# Reading a nanobody's interface with a glyoxalase

The surface this nanobody covers, on a glyoxalase from Gammaproteobacteria, is made mostly of strands and the loops between them. It offers aromatic and aliphatic side chains, a loop with neighbouring proline and tryptophan, and some charged and polar groups.

Target sequence: MRSIEDFKPFVPSKDYETSKAFYQCMGFTVSWDASEVCEIDTGFGYRFLLLPKNHNNYGESLMLHFMVDSAQAWHDHFESVELCKKFPMTRTAPPTLQPWGLLVAYVWDPAGVLLHFAERPDTDARRQDAGESSSDMSE

Starting nanobody: QLQLVESGGGLVQAGGSMRLSCAASGSGSSYSAGWHRQAPGKQRELVAAILLEALIYDDSVKGRFTISRDNTKNTVYLQMNSLKVEDTAVYYCARDLLSGYQITNYWGQGTQVTVSS

Modelled complex:
Amino acid sequence: MRSIEDFKPFVPSKDYETSKAFYQCMGFTVSWDASEVCEIDTGFGYRFLLLPKNHNNYGESLMLHFMVDSAQAWHDHFESVELCKKFPMTRTAPPTLQPWGLLVAYVWDPAGVLLHFAERPDTDARRQDAGESSSDMSE
Amino acid sequence: QLQLVESGGGLVQAGGSMRLSCAASGSGSSYSAGWHRQAPGKQRELVAAILLEALIYDDSVKGRFTISRDNTKNTVYLQMNSLKVEDTAVYYCARDLLSGYQITNYWGQGTQVTVSS
């Protein structure tokens, strides 16, 4: 029998302490810290490893894709904790229907890592009207 | 900023073919492109998309429709073959612009495709 017990990508940082604080502000936890690597636990059964190095600006090429139940709930959470005010080198974007068909709230972390908080759209018109700037809205 | 120009819609008989085009002008790199459609009284639905290099198709069009890109013209195409009456809809081109840690979505005005039996 073959198994995989866990899967954890390595995620770079420019400033290790800043990136740790950022993910904690987002609502994730640092489950352990060995000074040259720590584990960021989302609290939803998925984890990644944060590194203090950002060779060749790798963070700006890295994307993490989280499938979520509600992209709007995640975006509202980022606003409620004032994520980008506390970390002004970062950005968020509210969920909109993307060209590839998912509703995606975006986050750029302190190293430029692009996070997708992506939800499968519901065909219910109520959902498309939930205050999201949808792809079918005029400019 | 990205400006989209859609073309190619119209009336076609069932079993026929049609090609939609979505030309983009402006600066910045495109993260993705896609075609969506909306039939009267229905929700807008994904038809086909390009995400980076991956091609994505709705099951209802797989094998009949092909999305493609011509980088020299900055144009995305939807080739629609073996058209069915249920393919009748307004088809919208969607593109994005990734610039400076910001992503912005752009939508075309829509083009009507009508498939007659």
């Amino acid at each position: 029998m073959r198994s995989i017990e866990d899967f954890k990508p390595f995620v770079p940082s420019k400033d290790y302490e800043t990136s740790k604080a950022f993910y904690q502000c987002m609502g994730f936890t640092v489950s352990w810290d060995a000074s040259e690597v720590c584990e960021i636990d989302t609290g939803f059964g998925y984890r990644f490893l944060l590194l203090p190095k950002n060779h060749n600006n790798y963070g700006e090429s890295l994307m993490l894709h989280f499938m979520v139940d509600s992209a709007q709930a995640w975006h509202d959470h980022f606003e409620s904790v004032e994520l980008c005010k506390k970390f002004p080198m970062t950005r968020t974007a509210p969920p909109t229907l993307q060209p590839w068909g998912l509703l995606v709230a975006y986050v750029w972390d302190p190293a430029g890592v692009l996070l997708h908080f992506a939800e499968r759209p519901d065909t219910d018109a109520r959902r498309q009207d939930a205050g999201e700037s949808s792809s079918d809205m005029s400019e | 900023q990205l400006q989209l120009v859609e073309s190619g819609g119209g009336l076609v008989q069932a079993g026929g073919s049609m090609r939609l085009s979505c030309a983009a002008s402006g600066s910045g790199s495109s993260y993705s492109a896609g075609w969506h459609r909306q039939a009267p009284g229905k929700q807008r639905e994904l038809v086909a998309a390009i995400l980076l290099e991956a091609l994505i198709y709705d099951d209802s069009v797989k094998g009949r429709f092909t999305i493609s890109r011509d980088n020299t013209k900055n144009t995305v195409y939807l080739q629609m073959n073996s058209l069915k009456v249920e393919d009748t809809a307004v088809y919208y081109c969607a593109r994005d612009l990734l610039s400076g840690y910001q992503i912005t979505n752009y939508w075309g005005q829509g083009t009507q495709v009508t498939v007659s039996s």

Residues are numbered sequentially along each chain, not by an antibody scheme. All structures and changes in binding here are computed, and none is measured in a lab. Each mutant is made from the best design so far and compared with it.

## CDR2 and CDR1

What happens with L52F, which trades a leucine in the binder's CDR2 for an aromatic ring?

Prediction: The mutant is expected to be a weaker binder. L52 only grazes target M63, and the mutant cannot be placed reliably on the target. The larger, more rigid side chain may fit poorly here.

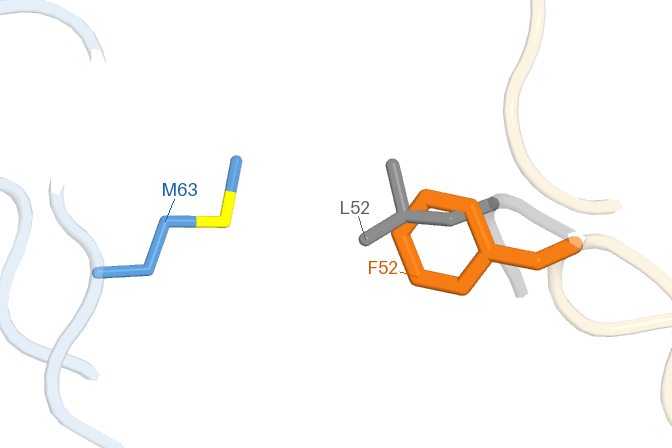
L52F beside target M63, with the old side chain in gray, the new one in orange and the target in blue. Throughout, dashed lines are the polar contacts of just the one model drawn; a bond that most other predictions lack is treated as absent in the text.

How does A49D fare, bringing a negative charge into CDR2?

Prediction: It is predicted to weaken binding greatly. Binder A49 rests against target W100, while the aspartate mutant has no dependable modelled position. A methyl group suits an indole ring, whereas a carboxylate would probably lose water there without gaining a partner.

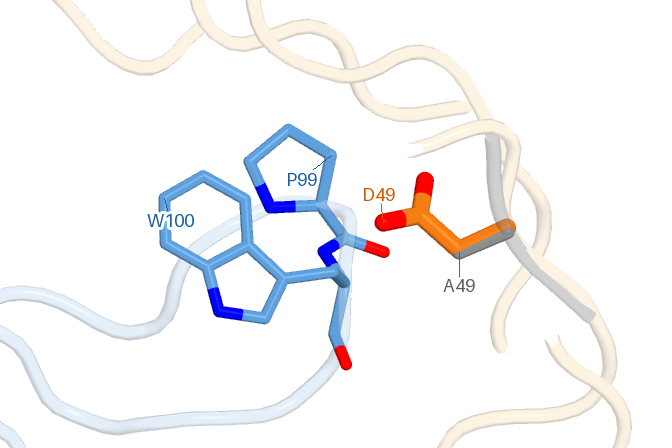
A49D laid onto the earlier design's pose, with target P99 and W100.

And what of a negative charge in CDR1, with A33E?

Prediction: This is a predicted gain, and E33 is carried forward. Alanine and glutamate both just brush target P99, and elsewhere binder Q43 loses its contact with target A125. These contacts do not explain the improvement.

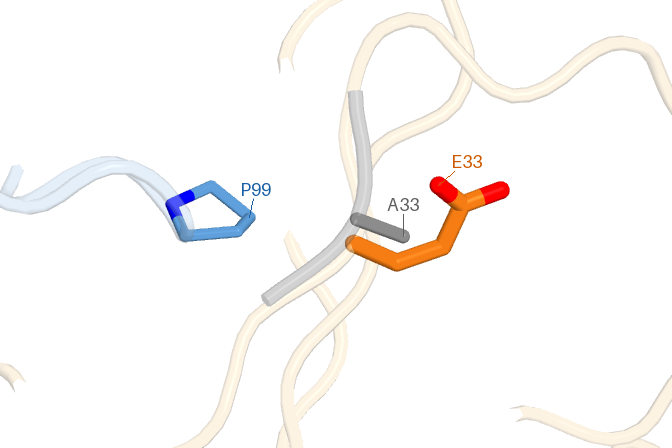
A33E near target P99.

What does L52W do, placing the largest side chain in CDR2?

Prediction: It comes out behind in the prediction. In the best design so far, binder L52 lies against target M63, and tryptophan does the same. Since both aromatic replacements lose, leucine's smaller, branched shape seems the better match for this methionine.

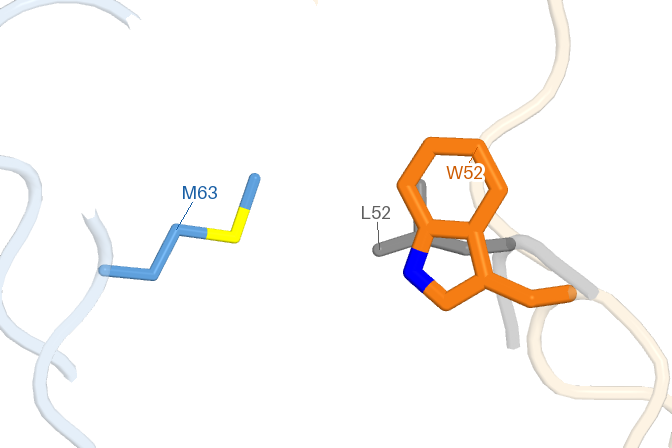
L52W beside target M63.

## Along CDR3

How does binding respond to Q102R, which adds a positive charge to CDR3?

Prediction: Binding is expected to stay about the same, and Q102 remains. The glutamine leans on target R91, and the replacement puts a like charge close to that residue. Repulsion might be anticipated, but flexible arginines may have enough water around them to soften it.

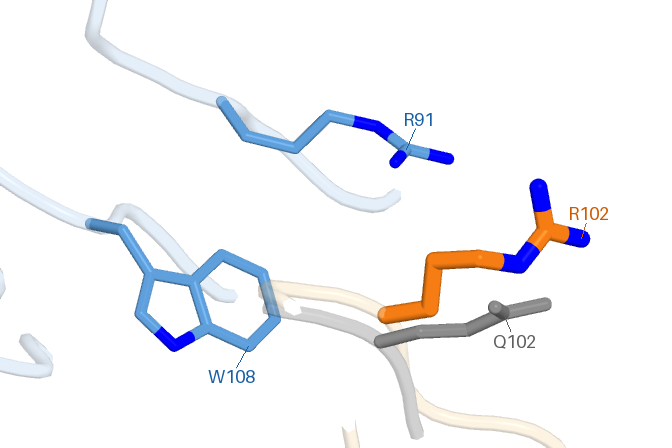
Q102R with target R91 and W108.

What if a CDR3 glycine acquires a side chain, as in G100L?

Prediction: The result is a predicted loss. Binder G100 makes glancing contact with target R91, whereas leucine settles against target E60. A hydrocarbon is a poor partner for a carboxylate, and the loop may also need glycine's backbone freedom.

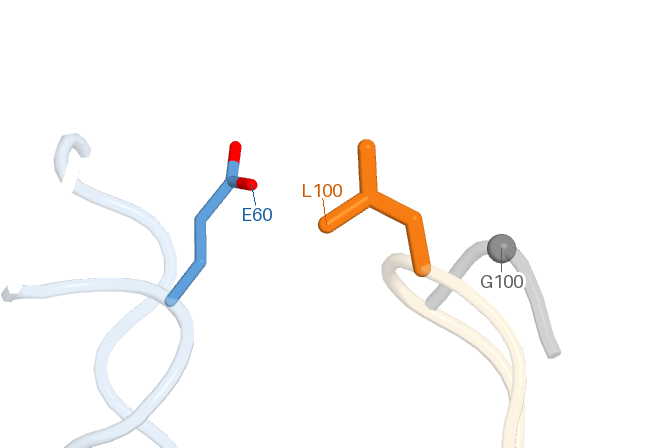
G100L next to target E60.

Where does Y101R land, exchanging a CDR3 ring for a long, charged chain?

Prediction: It finishes roughly level in the prediction, so Y101 stays. The binder's tyrosine lies against target R91, W108 and G112, and its backbone hydrogen-bonds to R91. Arginine keeps that bond and the packing with R91 and W108, but loses G112. It adds a hydrogen bond to the backbone of target M89 while approaching the like charge of target K14. The preserved contacts may matter most, or the changes may cancel.

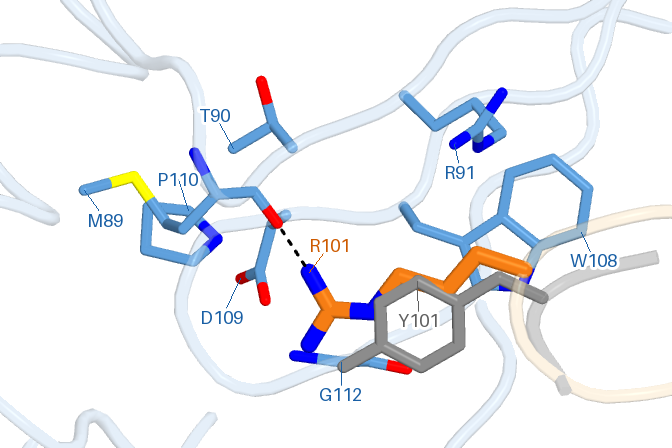
Y101R among target residues including M89, R91, W108 and G112.

## Across the CDRs

What follows from G34Y, which puts a ring on a CDR1 glycine?

Prediction: The mutant is expected to be a much weaker binder. Binder G34 is just within reach of target P99, and with tyrosine no trustworthy arrangement of the complex emerges. The absence of a side chain probably leaves room for the target's loop.

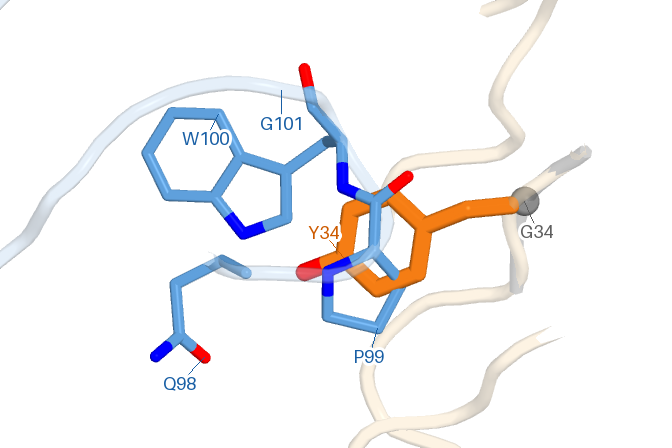
G34Y laid onto the earlier design's pose, with target Q98, P99, W100 and G101.

How does CDR2 take L51F, another change from leucine to phenylalanine?

Prediction: It brings a large predicted loss. Binder L51 sits against target W100. Pairing aromatic rings can be favorable, but it requires suitable spacing and angles, which may be unavailable here. The mutant's placement is too uncertain to tell.

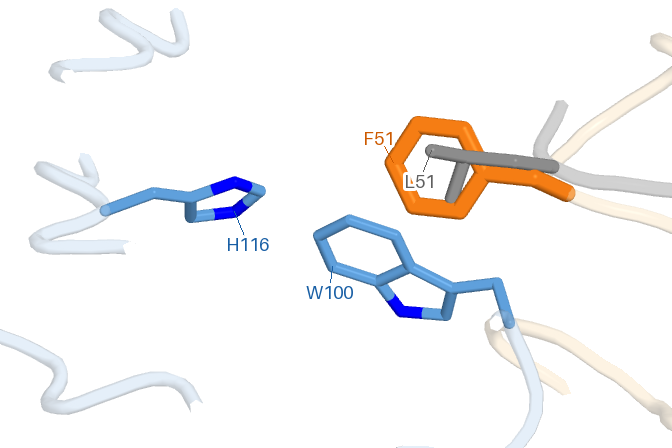
L51F with target W100 and H116.

What comes of L98Q, which makes a CDR3 side chain polar?

Prediction: It is predicted to strengthen binding, and joins A33E in the best design so far. Binder L98 presses on target W108, while the glutamine hardly reaches it. Reduced contact does not itself explain a gain, though a polar group may be more comfortable if the position is partly exposed to water.

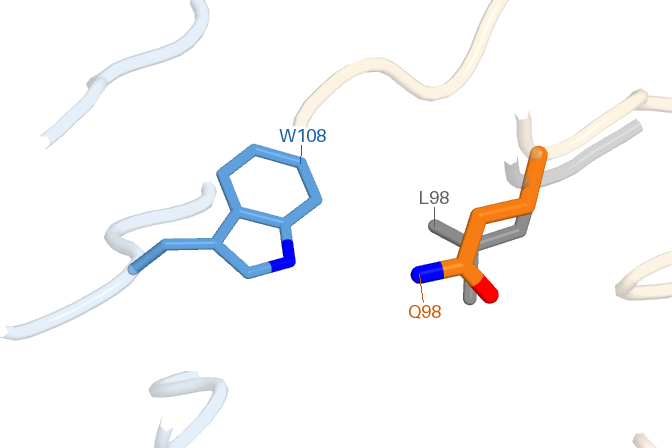
L98Q near target W108.

Back in CDR2, how does L51W compare?

Prediction: It is predicted to weaken binding. Tryptophan keeps leucine's contact with target W100 and also reaches target H65. Elsewhere, binder N105 gains a hydrogen bond to the backbone of target L97, while binder Y31 loses touch with target L114. The ring may be shifting the interface, so that added contacts do not amount to a better fit.

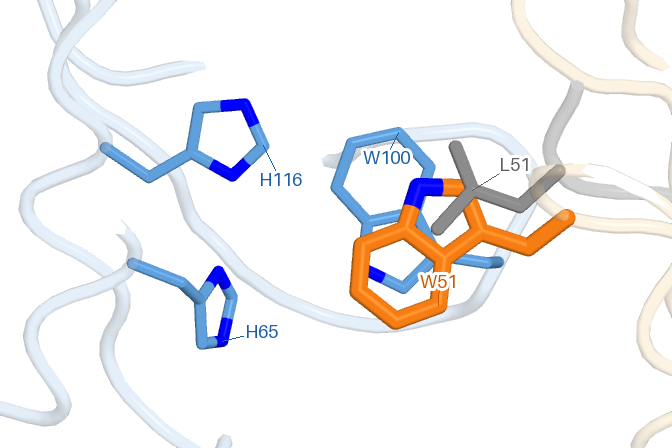
L51W with target H65, W100 and H116.

And tryptophan in CDR3, with I103W?

Prediction: This mutant comes out far behind in the prediction. Binder I103 nestles against target Y106 and W108, and the mutant cannot be positioned with any certainty. A compact aliphatic group appears to suit these rings, where an indole would probably crowd them.

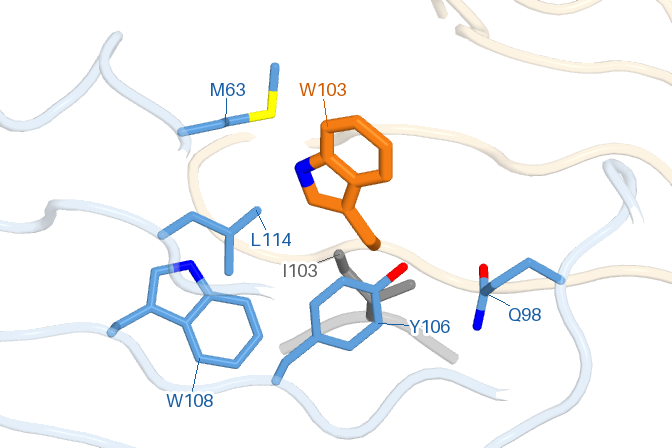
I103W among target M63, Q98, Y106, W108 and L114.

## Aliphatic side chains of CDR2

What is the effect of A49I, which adds bulk but no charge?

Prediction: The predicted loss is large. Alanine's contact with target W100 gives way to a complex with no reliable geometry. Because aspartate and isoleucine both fare so badly at binder position 49, lack of space is the simplest shared explanation.

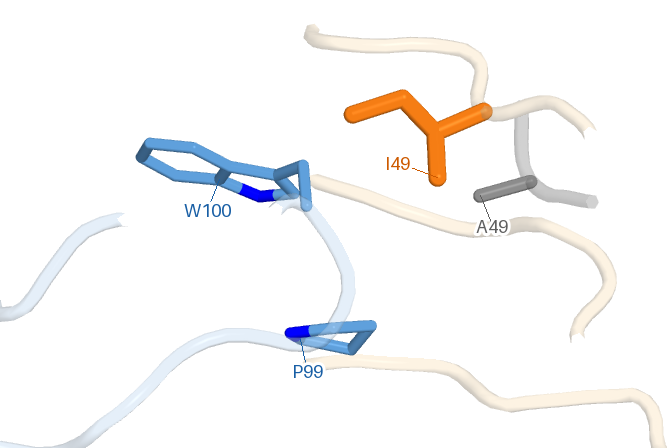
A49I beside target P99 and W100.

What about L51I, which keeps the size and moves the branch point?

Prediction: A weaker binder is expected. Both isomers contact target W100, and in the mutant binder Y31 meets that ring too, so the contacts give no clear reason. Phenylalanine, tryptophan and isoleucine all trail leucine here, suggesting that its particular shape matters beyond size or hydrophobicity.

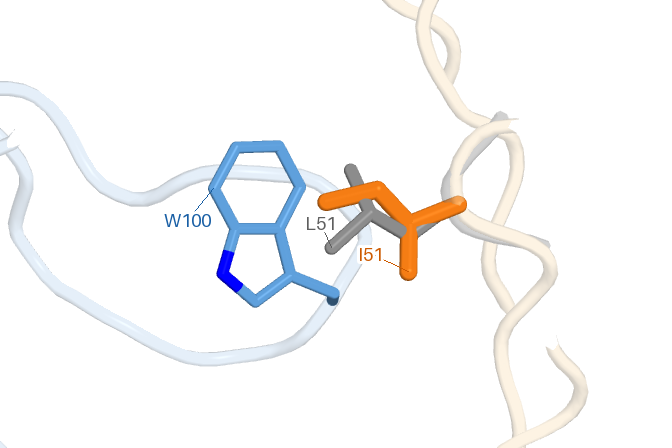
L51I against target W100.

## The bases of CDR3 and CDR1

What happens when D96G removes an acidic side chain from CDR3?

Prediction: The mutant comes out ahead in the prediction, and D96G is kept alongside A33E/L98Q. Binder D96 abuts target P99, which glycine only skims, while binder Y31 and I56 gain contact with target W100. Removing a charge beside the nonpolar proline may let the target's loop settle more snugly into the nanobody.

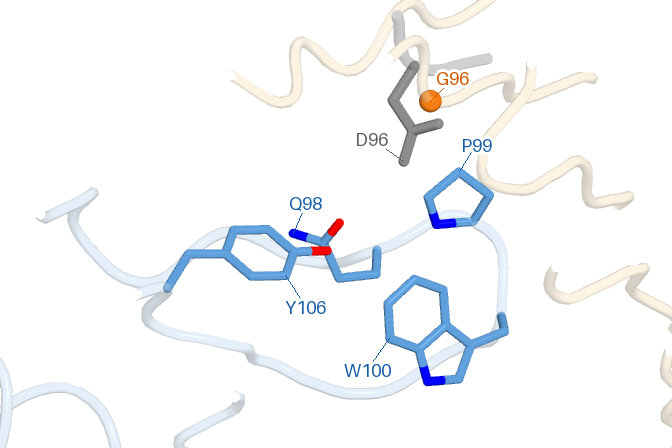
D96G with target Q98, P99, W100 and Y106.

How does S32E fare, lengthening and charging a CDR1 side chain?

Prediction: It is predicted to weaken binding sharply. Binder S32 touches target P99 and W100, but glutamate retains only W100. Binder Y31 also loses its packing with target M63, W100 and L114, although binder Q43 picks up target T123. The long, charged chain seems to push this part of CDR1 away from a largely nonpolar surface.

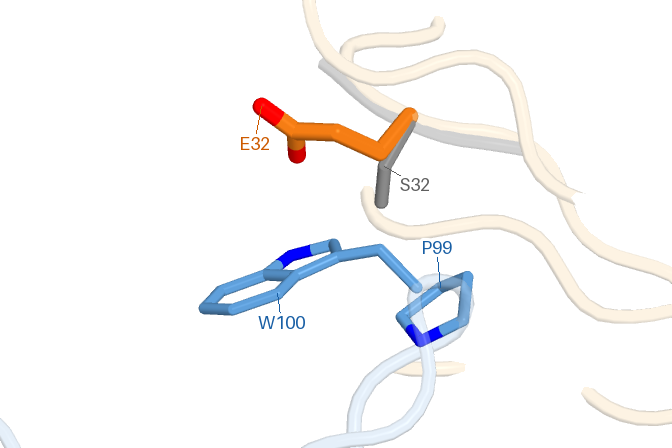
S32E with target P99 and W100, the old binder laid onto the new pose.

## The whole interface

The best design overall carries A33E/D96G/L98Q and is expected to be a much stronger binder than the starting nanobody.

Final nanobody: QLQLVESGGGLVQAGGSMRLSCAASGSGSSYSEGWHRQAPGKQRELVAAILLEALIYDDSVKGRFTISRDNTKNTVYLQMNSLKVEDTAVYYCARGLQSGYQITNYWGQGTQVTVSS

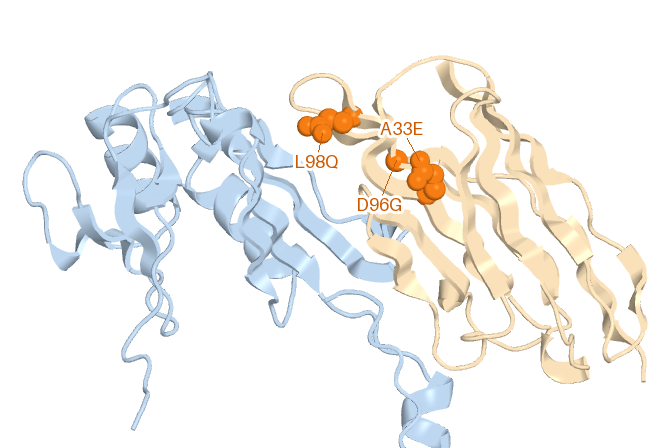
The final complex, with the target in pale blue, the binder in pale orange and the side chains that differ from the start as orange spheres.

So what does this target want? The final interface, which is modelled with confidence, centres on target P99 and W100. Binder Y31, S32, L46, A49, L51 and I56 surround the tryptophan, while S32 and A94 meet the proline and H36 hydrogen-bonds to its backbone. Around this loop the predictions favor small binder residues, namely serine at 32, alanine at 49 and glycine at 34 and 96. They also favor leucine at 51, and at 52 beside target M63.

On the neighbouring strands, the predictions favor the binder's compact I103 against target Y106 and W108. Binder position 101 accepts tyrosine or arginine, and 102 accepts glutamine or arginine. Glycine is preferred to leucine at binder position 100, and glutamate at 33 and glutamine at 98 are favored for reasons the contacts leave open. Binder Y31 hydrogen-bonds to target H116, and binder N105 to target T96, Q98 and the L97 backbone, though no mutant tests either position.

Above all, the predictions favor leaving room for the target's loop and rings. That means avoiding bulky replacements at binder positions 34, 49 and 103, aromatic ones at 51 and 52, and acidic side chains at 32, 49 and 96.